# Tuning a minibinder against an Azospirillum response regulator

The target is a response regulator from Azospirillum.

Target sequence: MPIRVLIIEDEPLIVLDLKAILGELGCEVAAVAGTAEEALEAAGRERLDLILADIRLPGPMDGIDAVKAIQARARIPVLFVTGNWRELRDRGLPDAMAIGKPYLPSVLRQAIQTVMGQTVTGNGR

Starting binder sequence: SKEKEELEKLVEKLLEAVGKYSDEITPEEFRKIVRFFDKEMEKTDDKEVQFKFQFIFATVAKGMMEGKSAEDVKKEANEKMKEMLKDL

The predicted pose of the binder on its target:
């Protein structure tokens, strides 16, 4: 079964880029959430294997708040897209993986593969 | 260390690219920088170096897009590199 991903991101062009990279990796985008509230709703209705999260979101809760609330109910791997990785440690997510924006595409692909514990092989069927 | 040297070499190339622009980077110039460093990352086998360089790259790229001076961008890049090296 494909890896099911929640994208927490409010910028439409970034969402499109993330979808393209996830598609190349054989992942399924189960939901897209532009706010922390939408992310919590999606996590309540969807089986999820991975979260890609921006920290800065519109509204009263940010991406860290959303991820913490989701992870209180289910342990789901997370990749944050941020330049402020020290905030993750200070806010109780010391082991969370992060990369900065603007990202280099090959580094984002590598980060997703690392979080999932997978490598792409040229011999796969 | 090997990882420290590799990161320092990548940052040196990045700062050299920053020094070539006076005021404003054009979209074409920015895409060229992205393509160049994306190829450098494809050649880089060390994931720690890739991820640490990505944070430095993001700092520099944002500063260039915001119109910061080359001097300010270089200062911020060096500060970020110092931060990233603490974890190596």
């Amino acid at each position: 079964m494909p890896i099911r991903v929640l994208i927490i991101e409010d910028e439409p062009l970034i969402v499109l880029d993330l979808k393209a990279i996830l598609g190349e990796l054989g992942c399924e985008v189960a939901a897209v959430a532009g706010t922390a509230e939408e992310a919590l709703e999606a996590a309540g209705r969807e089986r999820l294997d991975l979260i890609l999260a921006d920290i800065r979101l519109p509204g009263p809760m940010d991406g860290i708040d959303a991820v913490k609330a989701i992870q209180a109910r289910a342990r789901i791997p997370v990749l944050f897209v941020t330049g402020n990785w020290r905030e993750l440690r200070d806010r109780g997510l010391p082991d969370a993986m992060a990369i900065g924006k603007p990202y280099l595409p090959s580094v984002l692909r590598q980060a997703i593969q690392t979080v999932m514990g997978q490598t792409v092989t040229g011999n796969g069927r | 260390s090997k990882e420290k040297e590799e990161l320092e070499k990548l940052v040196e190339k990045l700062l050299e690219a920053v020094g070539k622009y006076s005021d404003e980077i054009t979209p074409e110039e920015f895409r060229k920088i992205v393509r160049f460093f994306d190829k450098e990352m494809e050649k880089t086998d060390d994931k720690e170096v890739q991820f640490k360089f990505q944070f430095i790259f993001a700092t520099v790229a944002k500063g260039m897009m915001e119109g910061k001076s080359a001097e300010d961008v270089k200062k911020e890049a060096n500060e970020k590199m110092k931060e990233m090296l603490k974890d190596l």

All structures and binding outcomes here are computational estimates, and none has been measured.

## Mutant 1

The template, meaning the best design so far, is initially the starting binder. It receives F30->I + F51->T + F55->L. Binder F30 has no steady target contact. On helix 3, F51 rests on target M97, V107, Q110 and A111, and F55 covers target G83, W85 and A98 through G100. Is predicted binding worse or better?

Result: Much worse. I30 stays off the target, T51 only grazes A98 and V107, and L55 keeps just W85 and I99. Binder E83 loses its salt bridge to target R86. Removing two large rings probably leaves hydrophobic surface uncovered.

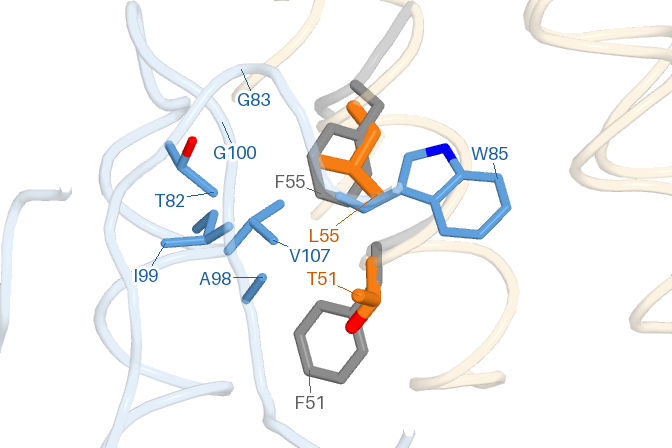
F55->L and F51->T near target W85, I99 and V107, with old side chains gray, new ones orange and target residues blue. Here and below, any dashes link polar atoms that lie close in one sampled model; only those that persist from model to model count as bonds in the text.

## Mutant 2

In the template, F37 (helix 2) and F57 (helix 3) both touch target L104, while A58 lies against target G100 and K101. Up, down or flat: how does F37->W + F57->I + A58->W affect predicted binding?

Result: Far down. No reliable complex is modelled. Bulky tryptophans may crowd the target loop, but the substitutions cannot be judged separately.

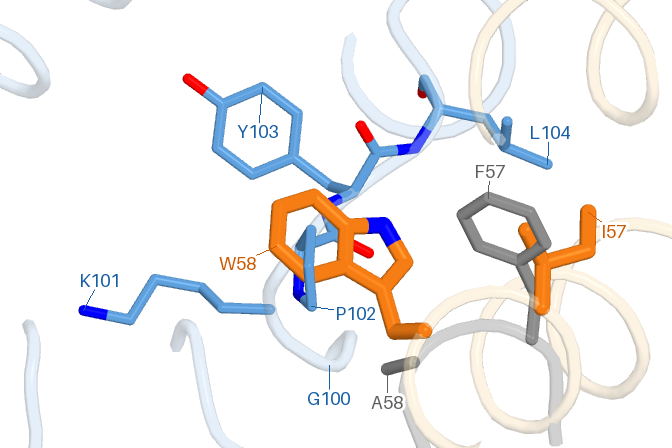
A58->W and F57->I overlaid on the template's pose, beside target G100 through L104.

## Mutant 3

What does F57->L alone, replacing a ring that meets target L104, do to predicted affinity?

Result: Lowers it sharply, leaving the binder's placement uncertain. Leucine is also hydrophobic, so the ring's size or flat shape seems to matter.

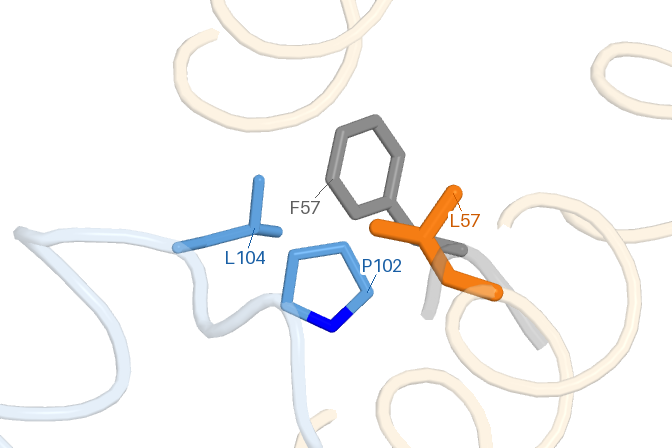
F57->L beside target P102 and L104.

## Mutant 4

Binder M41 (helix 2) touches target V107. K62 (helix 3) and K80 (helix 4) merely brush target P102 and G83, respectively. True or false: M41->F + K62->R + K80->I weakens predicted binding.

Result: True, by a lot. Yet F41 reaches both L104 and V107, R62 hydrogen-bonds to the target's K101 backbone, and I80 grazes W85 and R86. These contacts do not explain the drop.

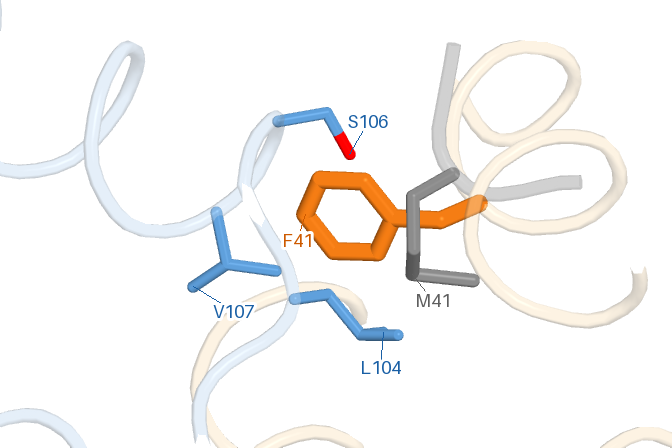
M41->F beside target L104, S106 and V107.

## Mutant 5

Binder D38 (helix 2) touches target P105 and hydrogen-bonds to S106. K47 (helix 3) leans on target Q110, and F55 spans the patch around W85. Is D38->E + K47->I + F55->L predicted to bind worse than the template?

Result: Yes, it binds worse in the model. E38 keeps its side-chain hydrogen bonds to S106 but loses the one from its own backbone. I47 still meets Q110, L55 retains only W85, and the E83 salt bridge disappears. Weaker anchoring at 38 or 55 could be responsible.

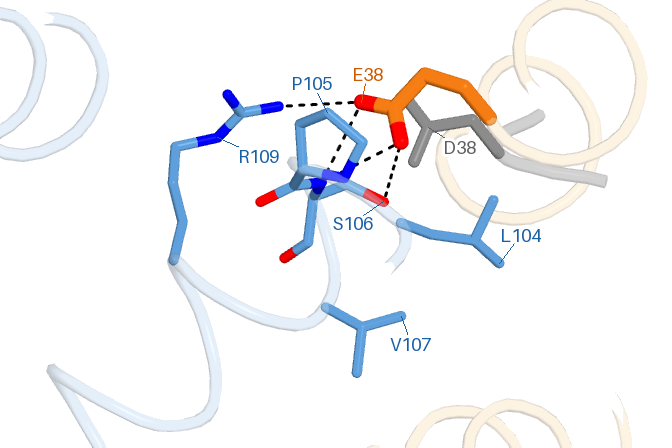
D38->E beside target P105, S106 and R109.

## Mutant 6

Binder M41 contacts target V107, F53 (helix 3) contacts L104, and A58 contacts G100 and K101. Is predicted binding worse or better with M41->R + F53->G + A58->M?

Result: Much worse, with no dependable docking. A charge beside hydrophobic V107, a helix-loosening glycine and extra bulk at 58 are all plausible causes.

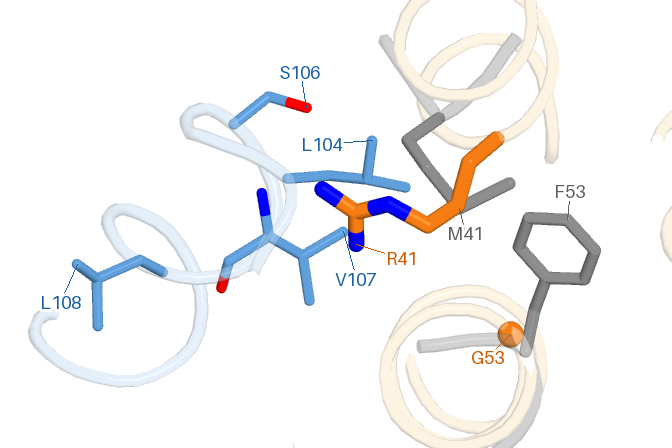
M41->R and F53->G overlaid on the template's pose, near target L104 and V107.

## Mutant 7

The methyl group of binder A58 sits against target G100 and K101. Does A58->F send predicted binding up, down or leave it flat?

Result: Far down, and the complex cannot be modelled with confidence. Helix 3 probably approaches the target too closely here for a ring, consistent with the mutants carrying tryptophan or methionine at 58.

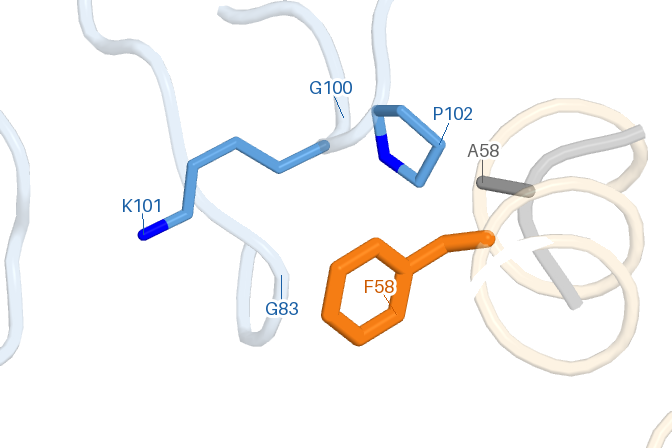
A58->F beside target G100, K101 and P102.

## Mutant 8

Binder K62 makes only glancing contact with target P102. Say what the charge reversal K62->E does to predicted affinity.

Result: Leaves it about unchanged. E62 skims P102 just as lightly, suggesting that charge at this edge matters little in this template.

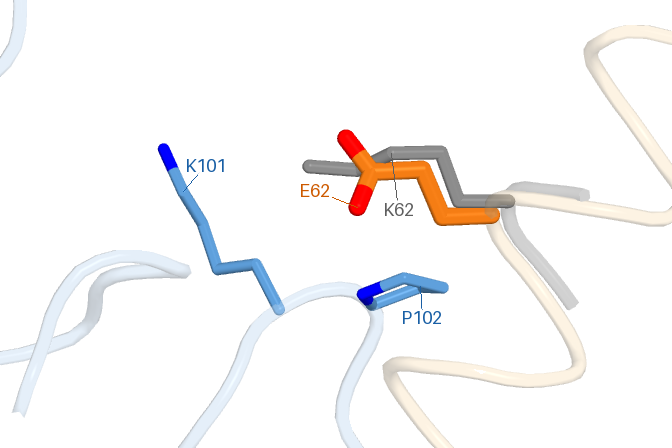
K62->E near target K101 and P102.

## Mutant 9

Binder Q54 (helix 3) hydrogen-bonds to the target backbone at G100, P102 and L104, and touches Y103 and V107. F51 fills the space between target M97 and A111, and K62 brushes P102. True or false: F51->S + Q54->M + K62->G makes a weaker predicted binder.

Result: True, far weaker, and no trustworthy pose emerges. Methionine cannot reproduce the amide's hydrogen bonds and serine offers little hydrophobic surface, so either may contribute, as may glycine's flexibility.

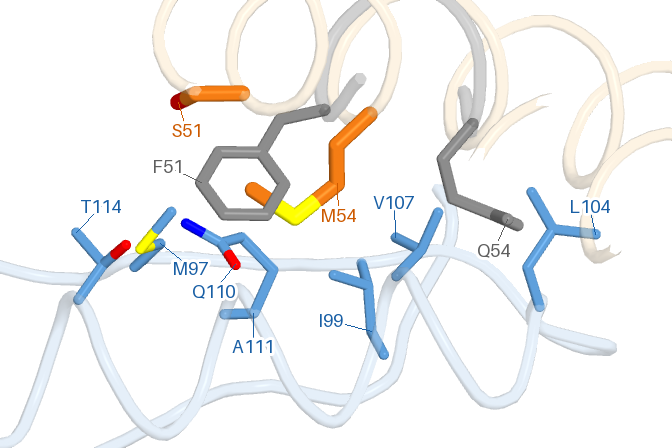
Q54->M and F51->S near target M97, I99, L104 and V107.

## Mutant 10

Binder K47 meets target Q110, F51 meets M97, V107, Q110 and A111, and D87 (helix 4) hardly reaches W85. After K47->I + F51->L + D87->Y, is predicted binding worse than the template's?

Result: No, it is better, and this mutant becomes the template, with all three substitutions. I47 extends to T114, and Y87 lies against W85 and hydrogen-bonds to target R89. L51 keeps only M97, but binder Q50 now meets V107 and Q54 meets I99. Broader coverage at both ends of the interface may explain the gain, though no substitution is isolated.

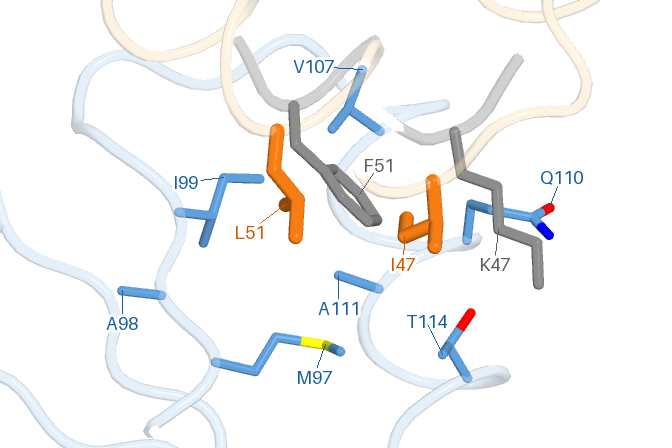
F51->L and K47->I near target M97, V107, Q110 and T114.

## Mutant 11

In the new template, F55 covers target W85, A98, I99 and G100. Is predicted binding worse or better with F55->L alone?

Result: Worse. L55 touches G83, W85 and I99 but gives up A98 and G100. A broad ring apparently fits this patch better, which may account for part of the losses in mutants 1 and 5.

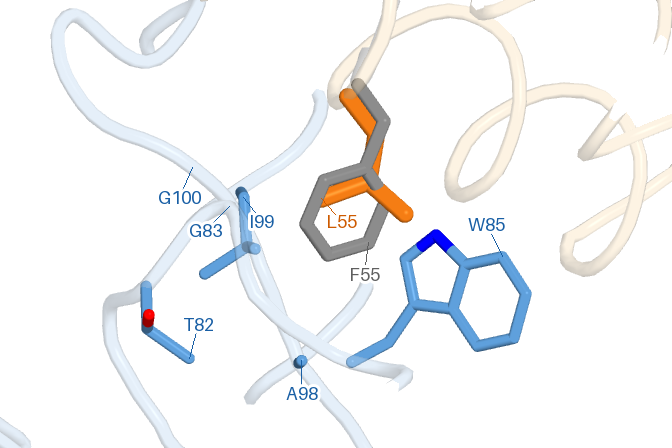
F55->L beside target G83, W85 and A98 through G100.

## Mutant 12

Binder V34 (helix 2) and F53 only skim target L104 in this template, and M41 touches V107. Up, down or flat: where does V34->A + M41->Y + F53->N take predicted binding?

Result: Far down. A34 still skims L104, Y41 meets L104 and V107, and N53 has no steady contact. Binder Q50 leaves V107 and A58 leaves K101. As in mutant 4, a ring at 41 accompanies a large loss, hinting at crowding, though losing F53 could also disturb the binder's own packing.

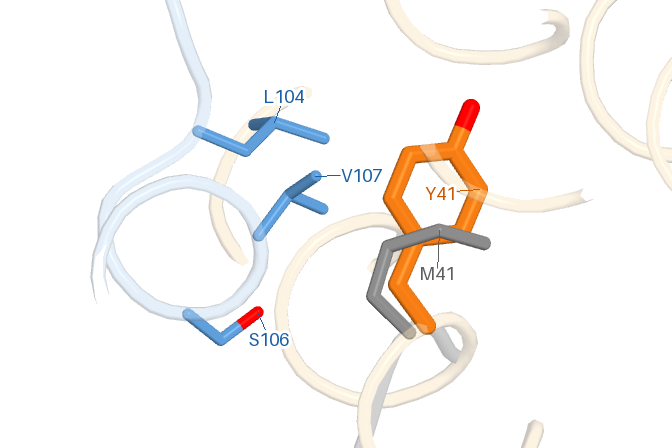
M41->Y beside target L104, S106 and V107.

## Mutant 13

Binder D38 hydrogen-bonds to target S106, including its backbone. What does D38->Y do to predicted affinity?

Result: Lowers it greatly, and the pose becomes unreliable. A small carboxylate suits the exposed backbone NH groups at the start of a helix, where S106 sits. Tyrosine probably neither fits nor replaces those bonds.

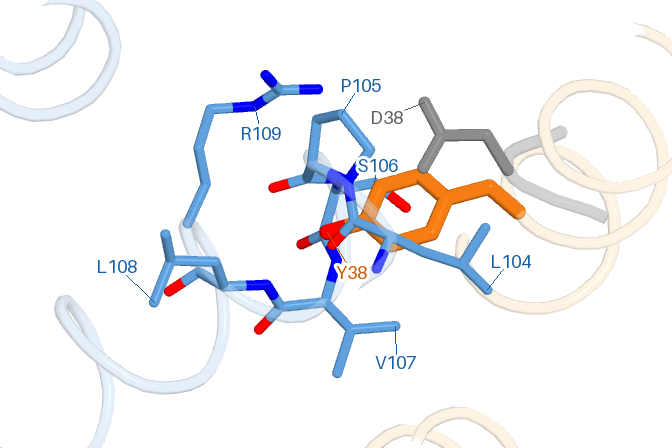
D38->Y overlaid on the template's pose, beside target P105, S106 and R109.

## Mutant 14

Binder Q54 touches target I99, Y103 and V107 and bonds to the backbone of G100, P102 and L104. True or false: Q54->N weakens predicted binding.

Result: False, the prediction is stronger, and N54 joins the template. It keeps I99, Y103 and the hydrogen bonds to G100 and L104, giving up V107 and the bond to P102. Binder K62 gains a hydrogen bond to the K101 backbone, while A58 leaves K101 and A61 leaves P102. The shorter amide may seat helix 3 more comfortably, though the contacts alone do not establish that.

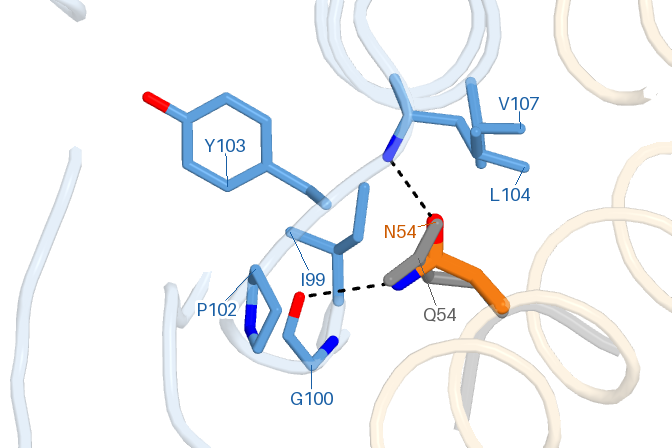
Q54->N beside target I99, G100, Y103 and L104.

## Mutant 15

Binder D46, in a loop, has no steady target contact. F55 covers target W85 and A98 through G100, and F57 meets L104. Is D46->S + F55->K + F57->Y predicted to bind worse than the template?

Result: Yes, worse. S46 stays clear of the target, Y57 adds P102 and Y103, and binder D38 gains a salt bridge to target R109. However, K55 retains only W85, and binder M84 loses that residue. Lysine is probably a poor cover for this hydrophobic patch.

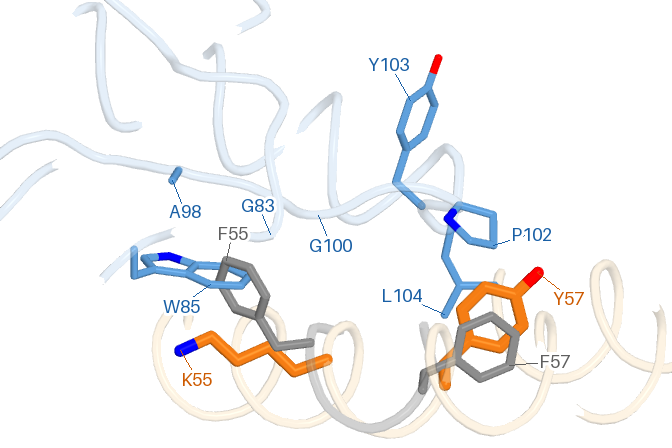
F55->K and F57->Y near target W85, P102, Y103 and L104.

## Mutant 16

Binder E6 (helix 1) makes no steady target contact, whereas F55 lies on the W85 patch and F57 on L104. Is predicted binding worse or better with E6->L + F55->K + F57->Y?

Result: Worse. L6 remains off the target, K55 again holds only W85, and Y57 spans P102 through L104. Binder Y87 also loses target R89, as in mutant 15. The repeated decline points toward the shared pair of substitutions.

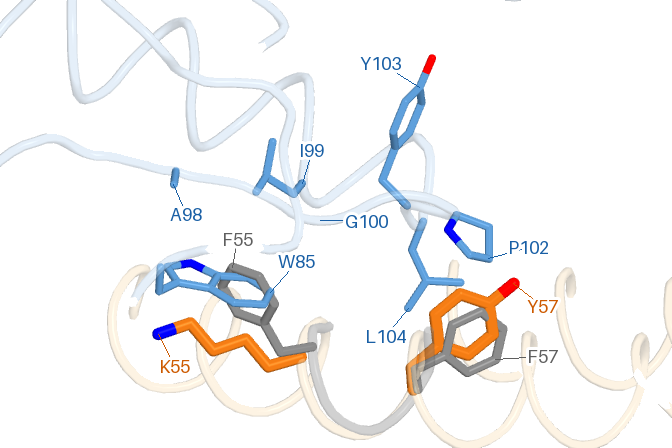
F55->K and F57->Y beside target W85, I99, P102 and L104.

## Mutant 17

Binder N54 bonds to the target backbone at G100 and L104, F55 covers the W85 patch, and K62 bonds to the K101 backbone. Does N54->T + F55->E + K62->P move predicted binding up, down or not at all?

Result: Far down. T54 merely touches Y103, E55 contacts only W85, with a hydrogen bond, and P62 loses the target. Binder F37 and L51 lose L104 and M97, respectively. The vanished backbone bonds, the missing ring and proline's disruption of a helix could all contribute.

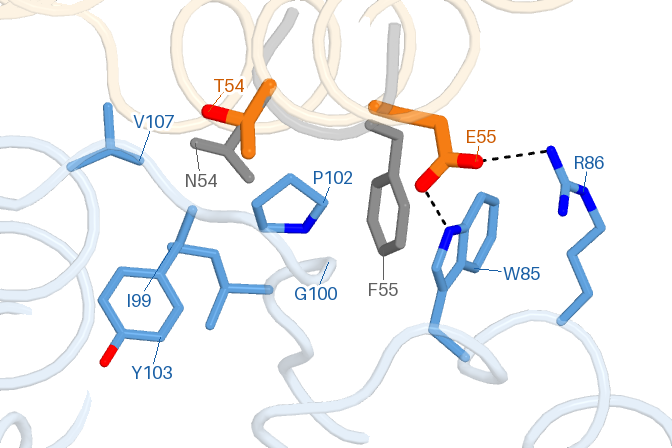
N54->T and F55->E near target W85, I99, G100 and Y103.

## Mutant 18

Binder K13 (helix 1) has no steady target contact, V34 grazes target L104, and F57 rests on it. Say what K13->L + V34->R + F57->Y does to predicted affinity.

Result: Leaves it roughly unchanged, so the template stays. L13 remains off the target, R34 grazes L104, and Y57 rests on it. Tyrosine preserves the ring and seems tolerated, making F55->K the likelier cause in mutants 15 and 16.

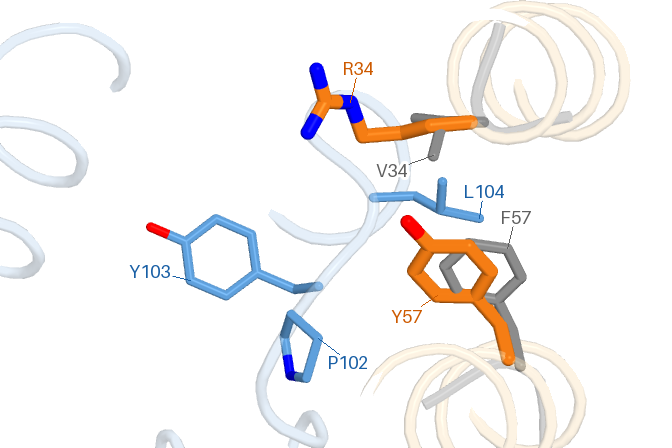
F57->Y and V34->R near target P102, Y103 and L104.

## Mutant 19

Binder Y21 sits in a loop without steady target contact. True or false: Y21->F makes a weaker predicted binder.

Result: False; predicted binding barely shifts, and the template stays. F21 also makes no steady contact, so the lost hydroxyl probably has no role at the interface.

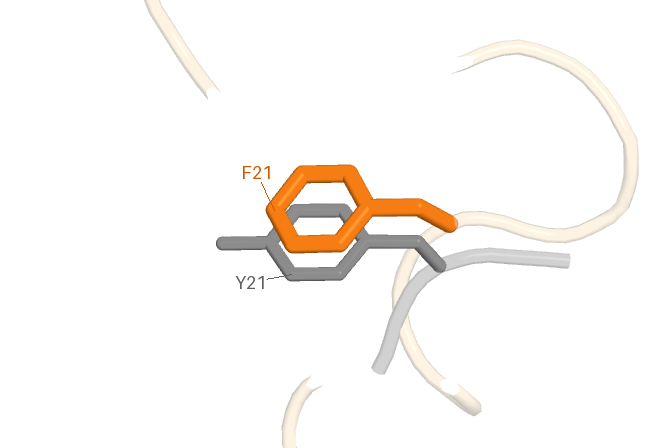
Y21->F, with no target residue near enough to be drawn.

## What the predictions favor

The best design is mutant 14, carrying K47->I + F51->L + Q54->N + D87->Y. It has a confidently modelled interface and is predicted to bind far better than the starting binder.

Final sequence: SKEKEELEKLVEKLLEAVGKYSDEITPEEFRKIVRFFDKEMEKTDDIEVQLKFNFIFATVAKGMMEGKSAEDVKKEANEKMKEMLKYL

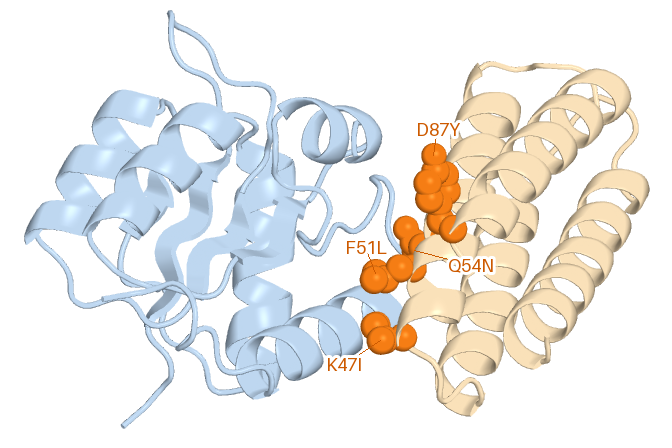
The final complex, with the target pale blue, the binder pale orange and side chains that differ from the start as orange spheres.

The predictions favor binder helix 3 lying along the target's M97 to L104 loop. Position 54 suits an amide that bonds to the loop's backbone, with asparagine ahead of glutamine. Position 55 prefers phenylalanine over the W85 patch, 57 an aromatic ring against L104, and 58 a side chain as small as alanine.

On helix 2, aspartate at 38 is favored for bonding to target S106. Binder F37, M41 and F53 complete the hydrophobic cover of target L104 and V107, although none is tested alone. At the flanks, I47, L51 and Y87 are favored as a set, while binder M84 touches target W85 and E83 pairs with R86.

The predictions argue against bulk at 58, tyrosine at 38, and leucine at 55 or 57. On evidence from combined substitutions only, they also discourage rings or arginine at 41, charges at 55, small polar residues at 51 and losing the amide at 54.